# Designing a minibinder for the DjlA N-terminal domain

The binder covers an exposed loop and its flanking helices, a surface that mixes hydrophobic and acidic side chains. The target is a co-chaperone DjlA N-terminal domain-containing protein from Alphaproteobacteria.

Target sequence: MMDRIKRLLTPKTPAEQSMPPYVAVTALLVEAALVDGVYVNIESDMIAEILVEAFEFEADKADSLLAQAETLAEEAVGSHQFTKHAKKLPMPERLKVVEAIYRVIYADGERSDLEDAYVRHVAGLLHVDDVQRAEARRRAEKRTSGAV

Starting binder, 93 residues: SEAKERTLRRLKLNLEFQKRLLTALLEDPGDQERFAEAAQEVIDRVMAWFEENMEQMTDEEFEAKAREVAEEVIRRMRERAAELRRRWRERQQ

Predicted starting complex, target first:
């Protein structure tokens, strides 16, 4: 199962393209929602909110990033191409990306082996180790459950 | 409307992604081909229905229906793929 998931996430036709890092980040979030279940307005609205809150984009820019990311996910570019560009971000930003992926996955309250595999794969490609990933997971859980 | 067009594009994205994911998880190349073809036929029919019925619904109704259909189609795709994987394993014994 894991090996086949990794093959799906590898580009079928490698086209060397310049991709802005935050288009790549947004595409990883869209993929996370697709792996989790059904990607609809609730998920896209949540991703837009994350882009504004965590990455400080204006709302219209967040919508533009979503449109570009959805096109890339439709074309089956694959998470390897997305992580190739996203890893150009500084480590603090890459940690925010992993946390954001967990926020997307936790939105419906369900967890699956596919979701766990996706996050570990992306974190590895972003050079985010297991300790850092666990910390990002805890931060995402804290946001979901609210401050106590 | 723009909202309905966006919903339609996202519906297609959901179904096409799941078709690709589940096809990749199948062991037998013959199963992969038949599954992908059958799934594509369902996707095409679903998309045509929504395109034909867009104007008969509000934006909210259209969105809710698209979510409902996507969930059901994906559930059925997952069940079929699981059955094919189970049958393949039985053939290997």
């Amino acid at each position: 199962m894991m090996d086949r998931i990794k093959r799906l996430l590898t580009p079928k036709t490698p086209a060397e393209q310049s991709m802005p890092p935050y288009v790549a980040v947004t595409a990883l979030l869209v993929e996370a929602a697709l792996v989790d279940g059904v990607y609809v307005n609730i998920e896209s609205d949540m991703i837009a909110e994350i882009l504004v809150e965590a990455f400080e984009f204006e709302a219209d820019k967040a919508d533009s990033l979503l449109a570009q990311a959805e096109t890339l996910a439709e074309e089956a570019v694959g998470s390897h191409q997305f992580t190739k560009h996203a890893k150009k971000l500084p480590m603090p930003e890459r940690l925010k990306v992993v946390e954001a992926i967990y926020r997307v996955i936790y939105a419906d309250g369900e967890r699956s082996d596919l979701e766990d595999a996706y996050v570990r794969h992306v974190a590895g490609l972003l050079h985010v180790d297991d300790v850092q990933r666990a910390e990002a997971r805890r931060r995402a859980e804290k946001r979901t459950s609210g401050a106590v | 409307s723009e909202a309905k067009e966006r919903t339609l594009r996202r519906l297609k994205l959901n179904l096409e992604f799941q078709k690709r994911l589940l096809t990749a998880l199948l062991e037998d190349p013959g199963d992969q081909e038949r599954f992908a073809e059958a799934a594509q036929e369902v996707i095409d029919r679903v998309m045509a229905w929504f395109e034909e019925n867009m104007e008969q619904m509000t934006d909210e109704e259209f969105e809710a229906k698209a979510r409902e259909v996507a969930e059901e189609v994906i559930r059925r795709m997952r069940e079929r793929a699981a059955e094919l994987r189970r049958r393949w394993r039985e053939r290997q014994q």

Every structure and binding outcome here is computed rather than measured. Each trial makes swaps in the baseline, the best binder so far.

## Trial 1

Problem. The swaps are F to Y at position 17, Q to A at 18, L to A at 25 and E to F at 71. F17 rests on target L34 and V35, Q18 hydrogen-bonds to L34's backbone, L25 grazes the target's N-terminus, and E71 touches target V38. Do they hurt predicted binding?

Solution. Yes, they do. Y17 keeps only L34, neither alanine holds a contact, and F71 stays on V38. A looser grip around L34 may be responsible, though no swap is isolated.

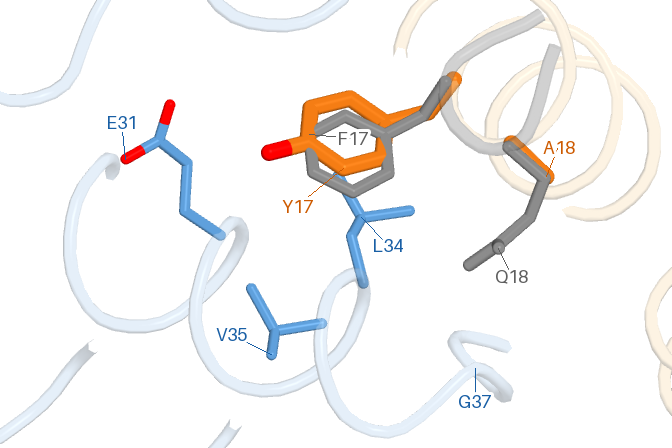
F to Y at position 17 and Q to A at 18, old side chains gray and new orange, with target L34 and V35 in blue. In every panel, a dashed line is a polar contact in that particular model; the description keeps to bonds found in a majority of the models.

## Trial 2

Problem. The swaps are N to L at position 14, L to D at 25, L to Y at 26 and A to L at 70. N14 contacts target V38 and Y39, hydrogen-bonding to the latter's backbone; the others only skim the target. Is predicted affinity left intact?

Solution. No, it drops sharply, and no reliable complex emerges. Leucine cannot supply N14's side-chain hydrogen bond, one of several possible causes.

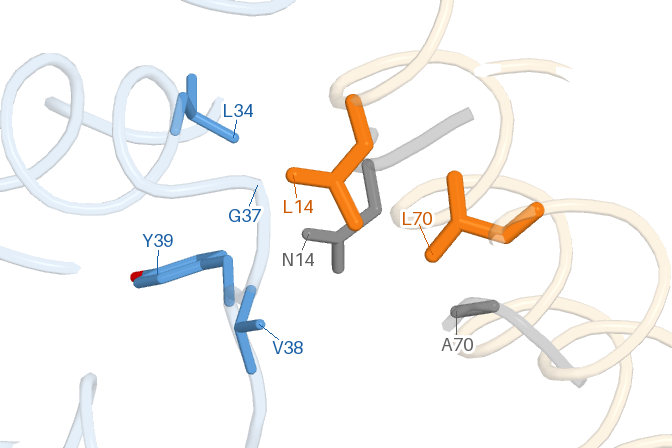
N to L at position 14 and A to L at 70, near target V38 and Y39.

## Trial 3

Problem. The swaps are L to N at peripheral position 25 and R to H at 67, where helix 3 meets target V40. Would they be expected to raise or lower binding?

Solution. Neither, most likely. H67 touches target V38 and V40, while binder L21 and E27 lose interactions with target L8 and R4. Gains and losses may cancel. The starting design remains the baseline.

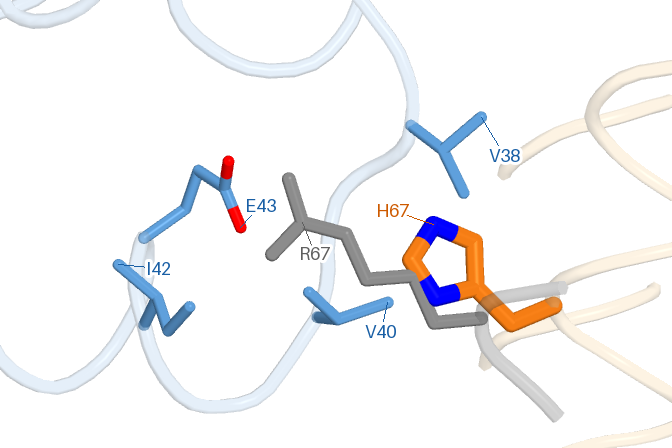
R to H at position 67, beside target V38 and V40.

## Trial 4

Problem. Binder E71, on helix 3, lies against target V38. Is E to K at position 71 tolerated without loss of predicted affinity?

Solution. Yes, it even improves, and K71 is kept. Lysine still touches V38, while binder N14 and E63 gain hydrogen bonds to the backbone of target G37 and I42. A positive charge plausibly suits this acidic surface better.

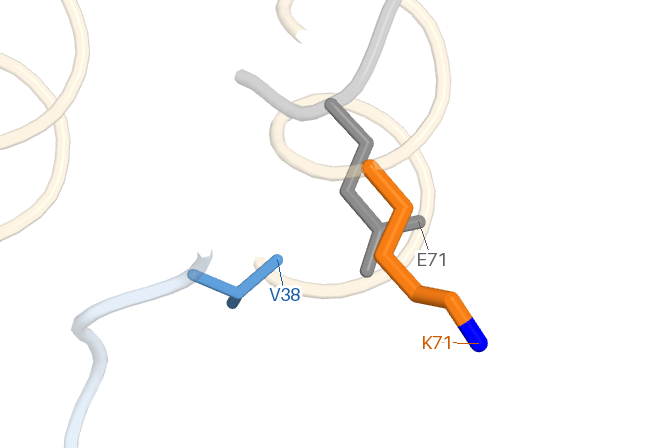
E to K at position 71, beside target V38.

## Trial 5

Problem. The swaps are R to K at position 6 and E to M at 63. R6 brushes target N41; E63 hydrogen-bonds to N41 and the I42 backbone. Do they hurt modelled binding?

Solution. Yes. K6 has no lasting contact, and M63 touches N41 without either hydrogen bond. Leaving those polar groups unpartnered may explain the decline.

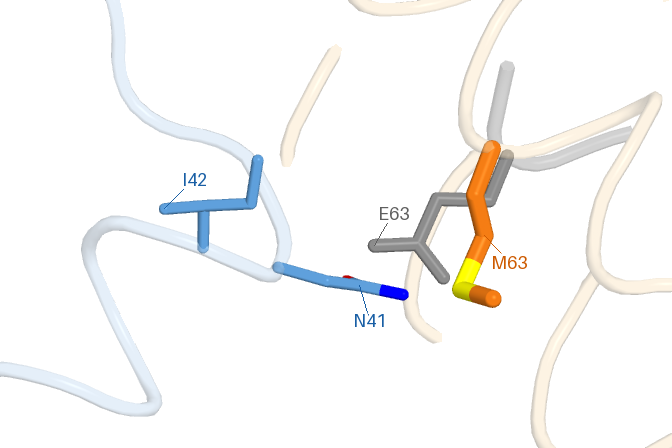
E to M at position 63, near target N41 and I42.

## Trial 6

Problem. Binder K71 contacts target V38. Does K to F at position 71 leave predicted affinity intact?

Solution. No, it drops. The ring finds no stable partner. Lysine outperforms both glutamate and phenylalanine, suggesting that positive charge matters more here than hydrophobic bulk.

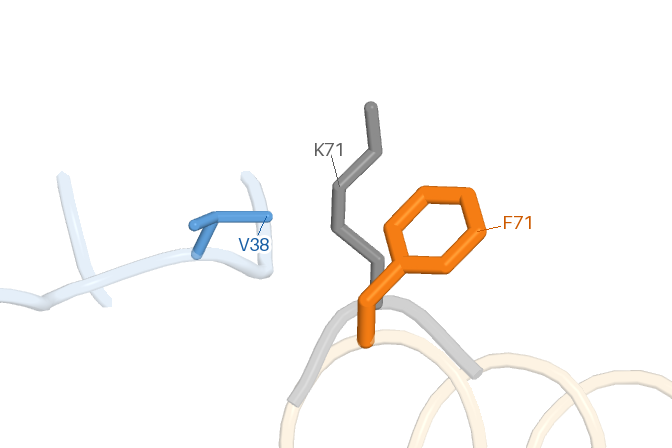
K to F at position 71, with target V38.

## Trial 7

Problem. The swaps are T to V at position 7, R to K at 9, E to N at 63 and R to A at 78. T7 and E63 hydrogen-bond to target N41, R9 leans on target E74, and R78 skims target V35 through G37. Should expected binding rise or fall?

Solution. It most likely falls, and steeply. Both bonds to N41 vanish, K9 hardly reaches E74, and binder N14 loses hold of target V38 and Y39. The swaps seem collectively to release the loop.

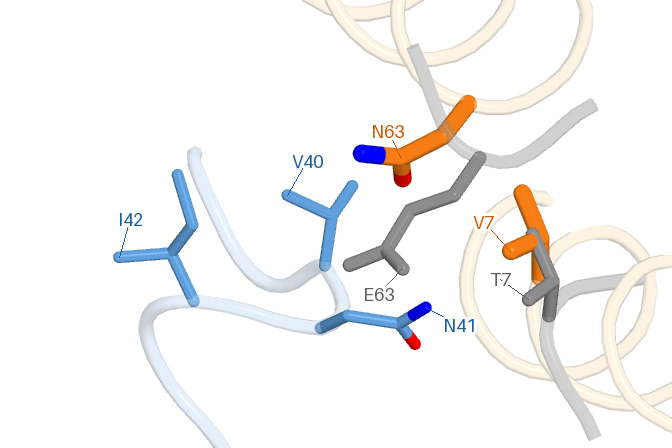
E to N at position 63 and T to V at 7, around target N41.

## Trial 8

Problem. The swaps are R to L at position 9 and L to R at 25. R9 contacts target E74, and L25 now grazes target L114. Are they tolerated without loss of predicted affinity?

Solution. No, the loss is large, and the binder's placement becomes uncertain. Removing a positive charge beside E74 may contribute, but R25 could too.

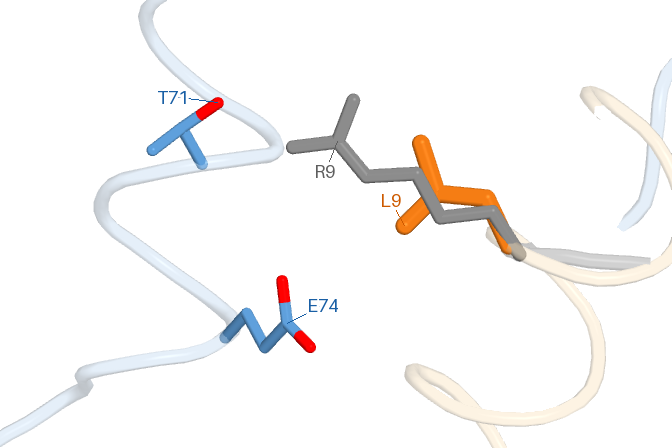
R to L at position 9, near target T71 and E74.

## Trial 9

Problem. Binder R10, on helix 1, lies against target Y39 and V40, hydrogen-bonds to N41 and S44, and forms a salt bridge with E70. Does R to Q at position 10 hurt predicted binding?

Solution. No, it helps, and Q10 joins the baseline. Glutamine retains Y39 and V40 and hydrogen-bonds to S44, E70 and the N41 backbone. Its amide, both donor and acceptor, apparently satisfies this site without a charge.

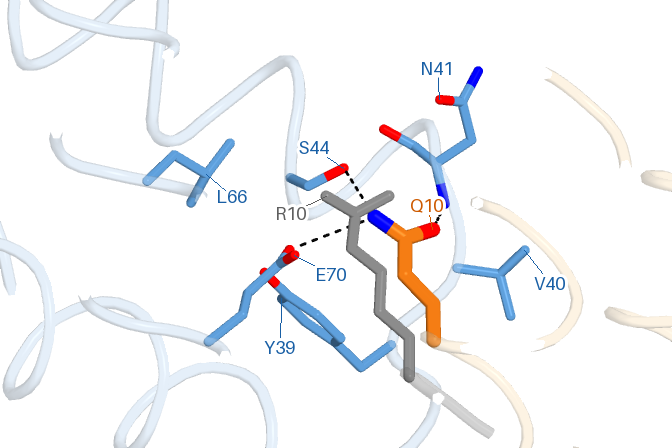
R to Q at position 10, among target Y39, N41, S44 and E70.

## Trial 10

Problem. Binder R6 now forms a salt bridge with target E70. Does R to Y at position 6 leave computed affinity intact?

Solution. No, it plunges, leaving no dependable bound structure. With position 10 neutral, R6 may be an important counter-charge for E70, a role tyrosine cannot fill.

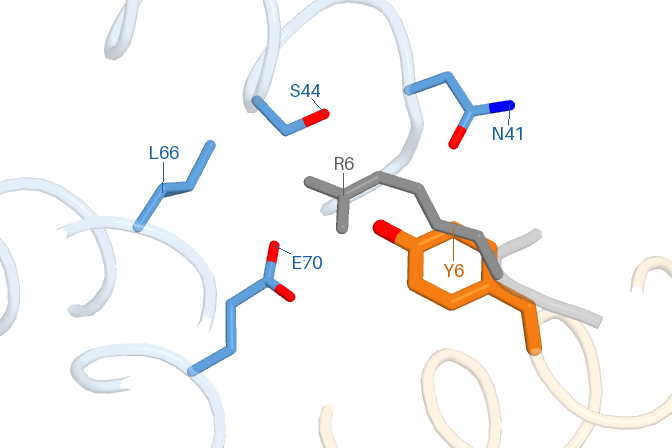
R to Y at position 6, near target L66 and E70.

## Trial 11

Problem. The swaps are Q to R at position 10, N to G at 14, E to R at 51 and E to A at 63. Q10, N14 and E63 all hydrogen-bond to the target loop; E51, on helix 2, has no regular target partner. Would binding be expected to rise or fall?

Solution. Rise, most likely, and all four carry forward. R10 restores its salt bridge to target E70, G14 and A63 only brush the loop, and R51 stays clear. Binder Q18 gains contact with target G37. Smaller side chains may let the loop settle better, but no single swap can take credit.

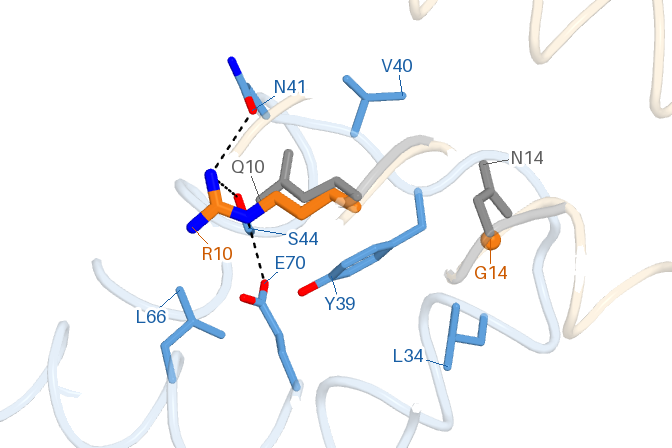
Q to R at position 10 and N to G at 14, with target L34, Y39 and E70.

## Trial 12

Problem. The swaps are R to K at position 9 and L to Y at 13. R9 bonds to target T71 and E74; L13 nestles among target L34, Y39, E70, A73 and E74. Are they tolerated without loss of predicted affinity?

Solution. No, much is lost, and the binder cannot be placed reliably. Tyrosine may overfill leucine's pocket, and lysine may fail to span both of arginine's partners.

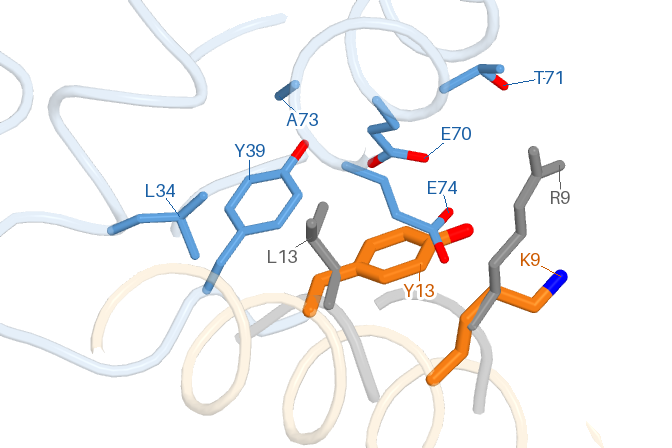
L to Y at position 13 and R to K at 9, near target Y39, T71 and E74.

## Trial 13

Problem. Binder A24, late in helix 1, just reaches target R4. Does A to M at position 24 hurt modelled binding?

Solution. Yes, badly. Methionine gains contact with target L8, and binder E27 and R67 add packing too. These contacts do not explain the loss.

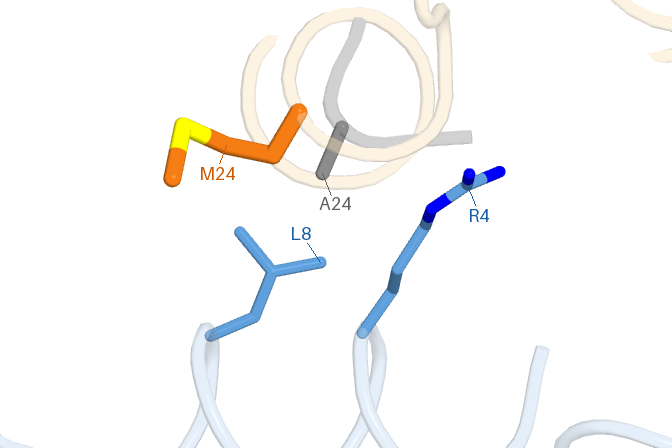
A to M at position 24, near target R4 and L8.

## Trial 14

Problem. Binder R67 now lies on target V38 and I42 and forms a salt bridge with E43. Does R to F at position 67 leave predicted affinity intact?

Solution. No, it drops greatly. Phenylalanine covers target V38 and V40 but cannot pair with E43. That bridge probably matters: histidine's apparent harmlessness in trial 3 comes in a baseline without it.

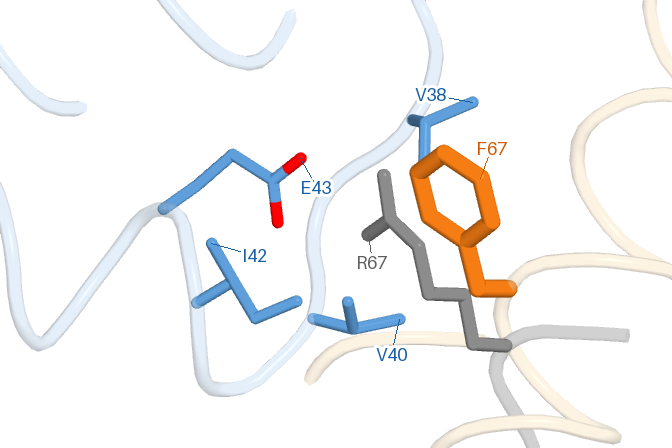
R to F at position 67, with target V38, V40 and E43.

## Trial 15

Problem. The swaps are T to Y at position 7 and K to R at 12. T7 hydrogen-bonds to target N41; K12 has no consistent target contact. Would they be expected to raise or lower binding?

Solution. Raise it, most likely, and both are kept. Y7 lies across target V40 and N41, while R12 remains uninvolved. Binder L11 gains a backbone-to-backbone hydrogen bond with target Y39, though binder R10 loses its bond to N41. The ring's broader coverage may help, but it is not tested alone.

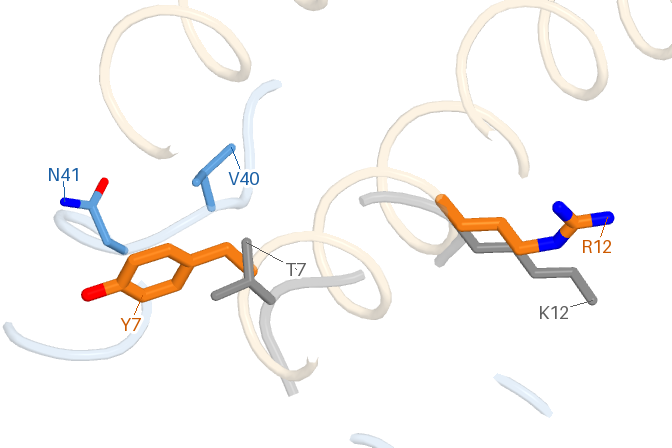
T to Y at position 7 and K to R at 12, with target V40 and N41.

## Trial 16

Problem. The swaps are Y to F at position 7, L to F at 13 and 21, and A to L at 24. Y7 covers target V40 and N41, L13 fills its pocket, L21 meets target L114, and A24 is free. Are they tolerated without loss of computed affinity?

Solution. No, the loss is severe, with no trustworthy complex. As in trial 12, a ring at position 13 may crowd the pocket, though neither trial isolates it.

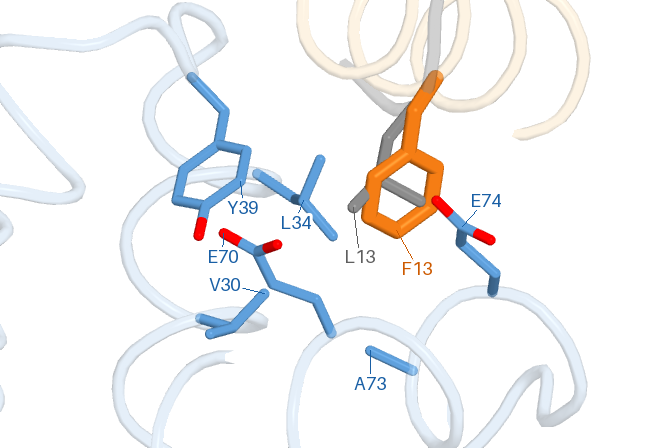
L to F at position 13, among target L34, Y39 and A73.

## Trial 17

Problem. The swaps are Y to M at position 7, R to K at 9, E to Y at 27 and R to H at 67. Y7 covers the target loop, R9 and R67 pair with target E74 and E43, and E27 is unengaged. Do they hurt predicted binding?

Solution. Yes, heavily. M7 and H67 preserve the packing, but K9 disengages and Y27 adds no contact. Losing both salt bridges is the likeliest cause.

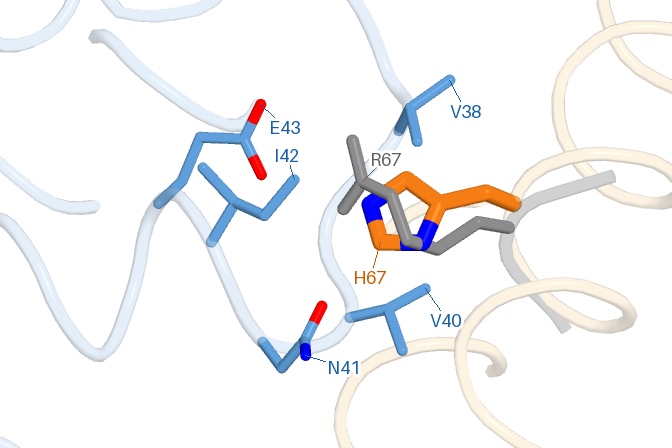
R to H at position 67, near target V38, V40, I42 and E43.

## What this target wants

The best design comes from trial 15 and is predicted to bind far better than the start. It carries the new residues Y7, R12, G14, R51, A63 and K71.

Final sequence: SEAKERYLRRLRLGLEFQKRLLTALLEDPGDQERFAEAAQEVIDRVMAWFRENMEQMTDEEFAAKAREVAKEVIRRMRERAAELRRRWRERQQ

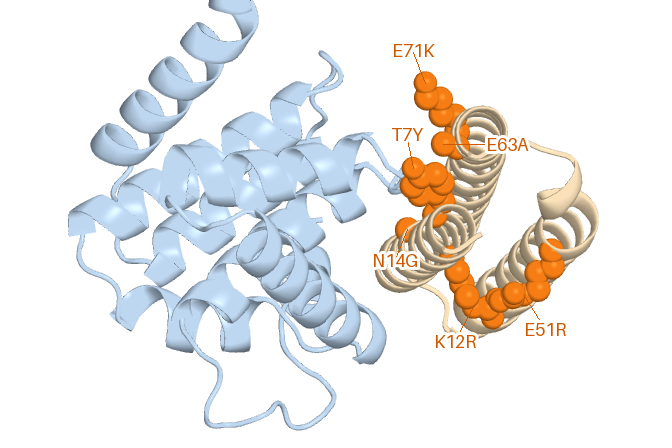
The final complex, target pale blue and binder pale orange, with side chains that differ from the start as orange spheres.

The predictions favor a hydrophobic center, with binder L13 between target L34, Y39 and A73, and binder F17 on target L34 and V35. Around the target loop they favor tyrosine at position 7 and, in combination, small residues at 14 and 63. Binder L11, Q18 and R78 hydrogen-bond to the target backbone.

They also favor positive charge: arginines at 9 and 67 facing target E74 and E43, and lysine at 71. Position 10 suits arginine or glutamine, either reaching target S44 and E70.

The predictions discourage aromatic replacements at 6, 67 and 71, methionine at 24 and, less certainly, rings at 13 or shorter side chains at 9.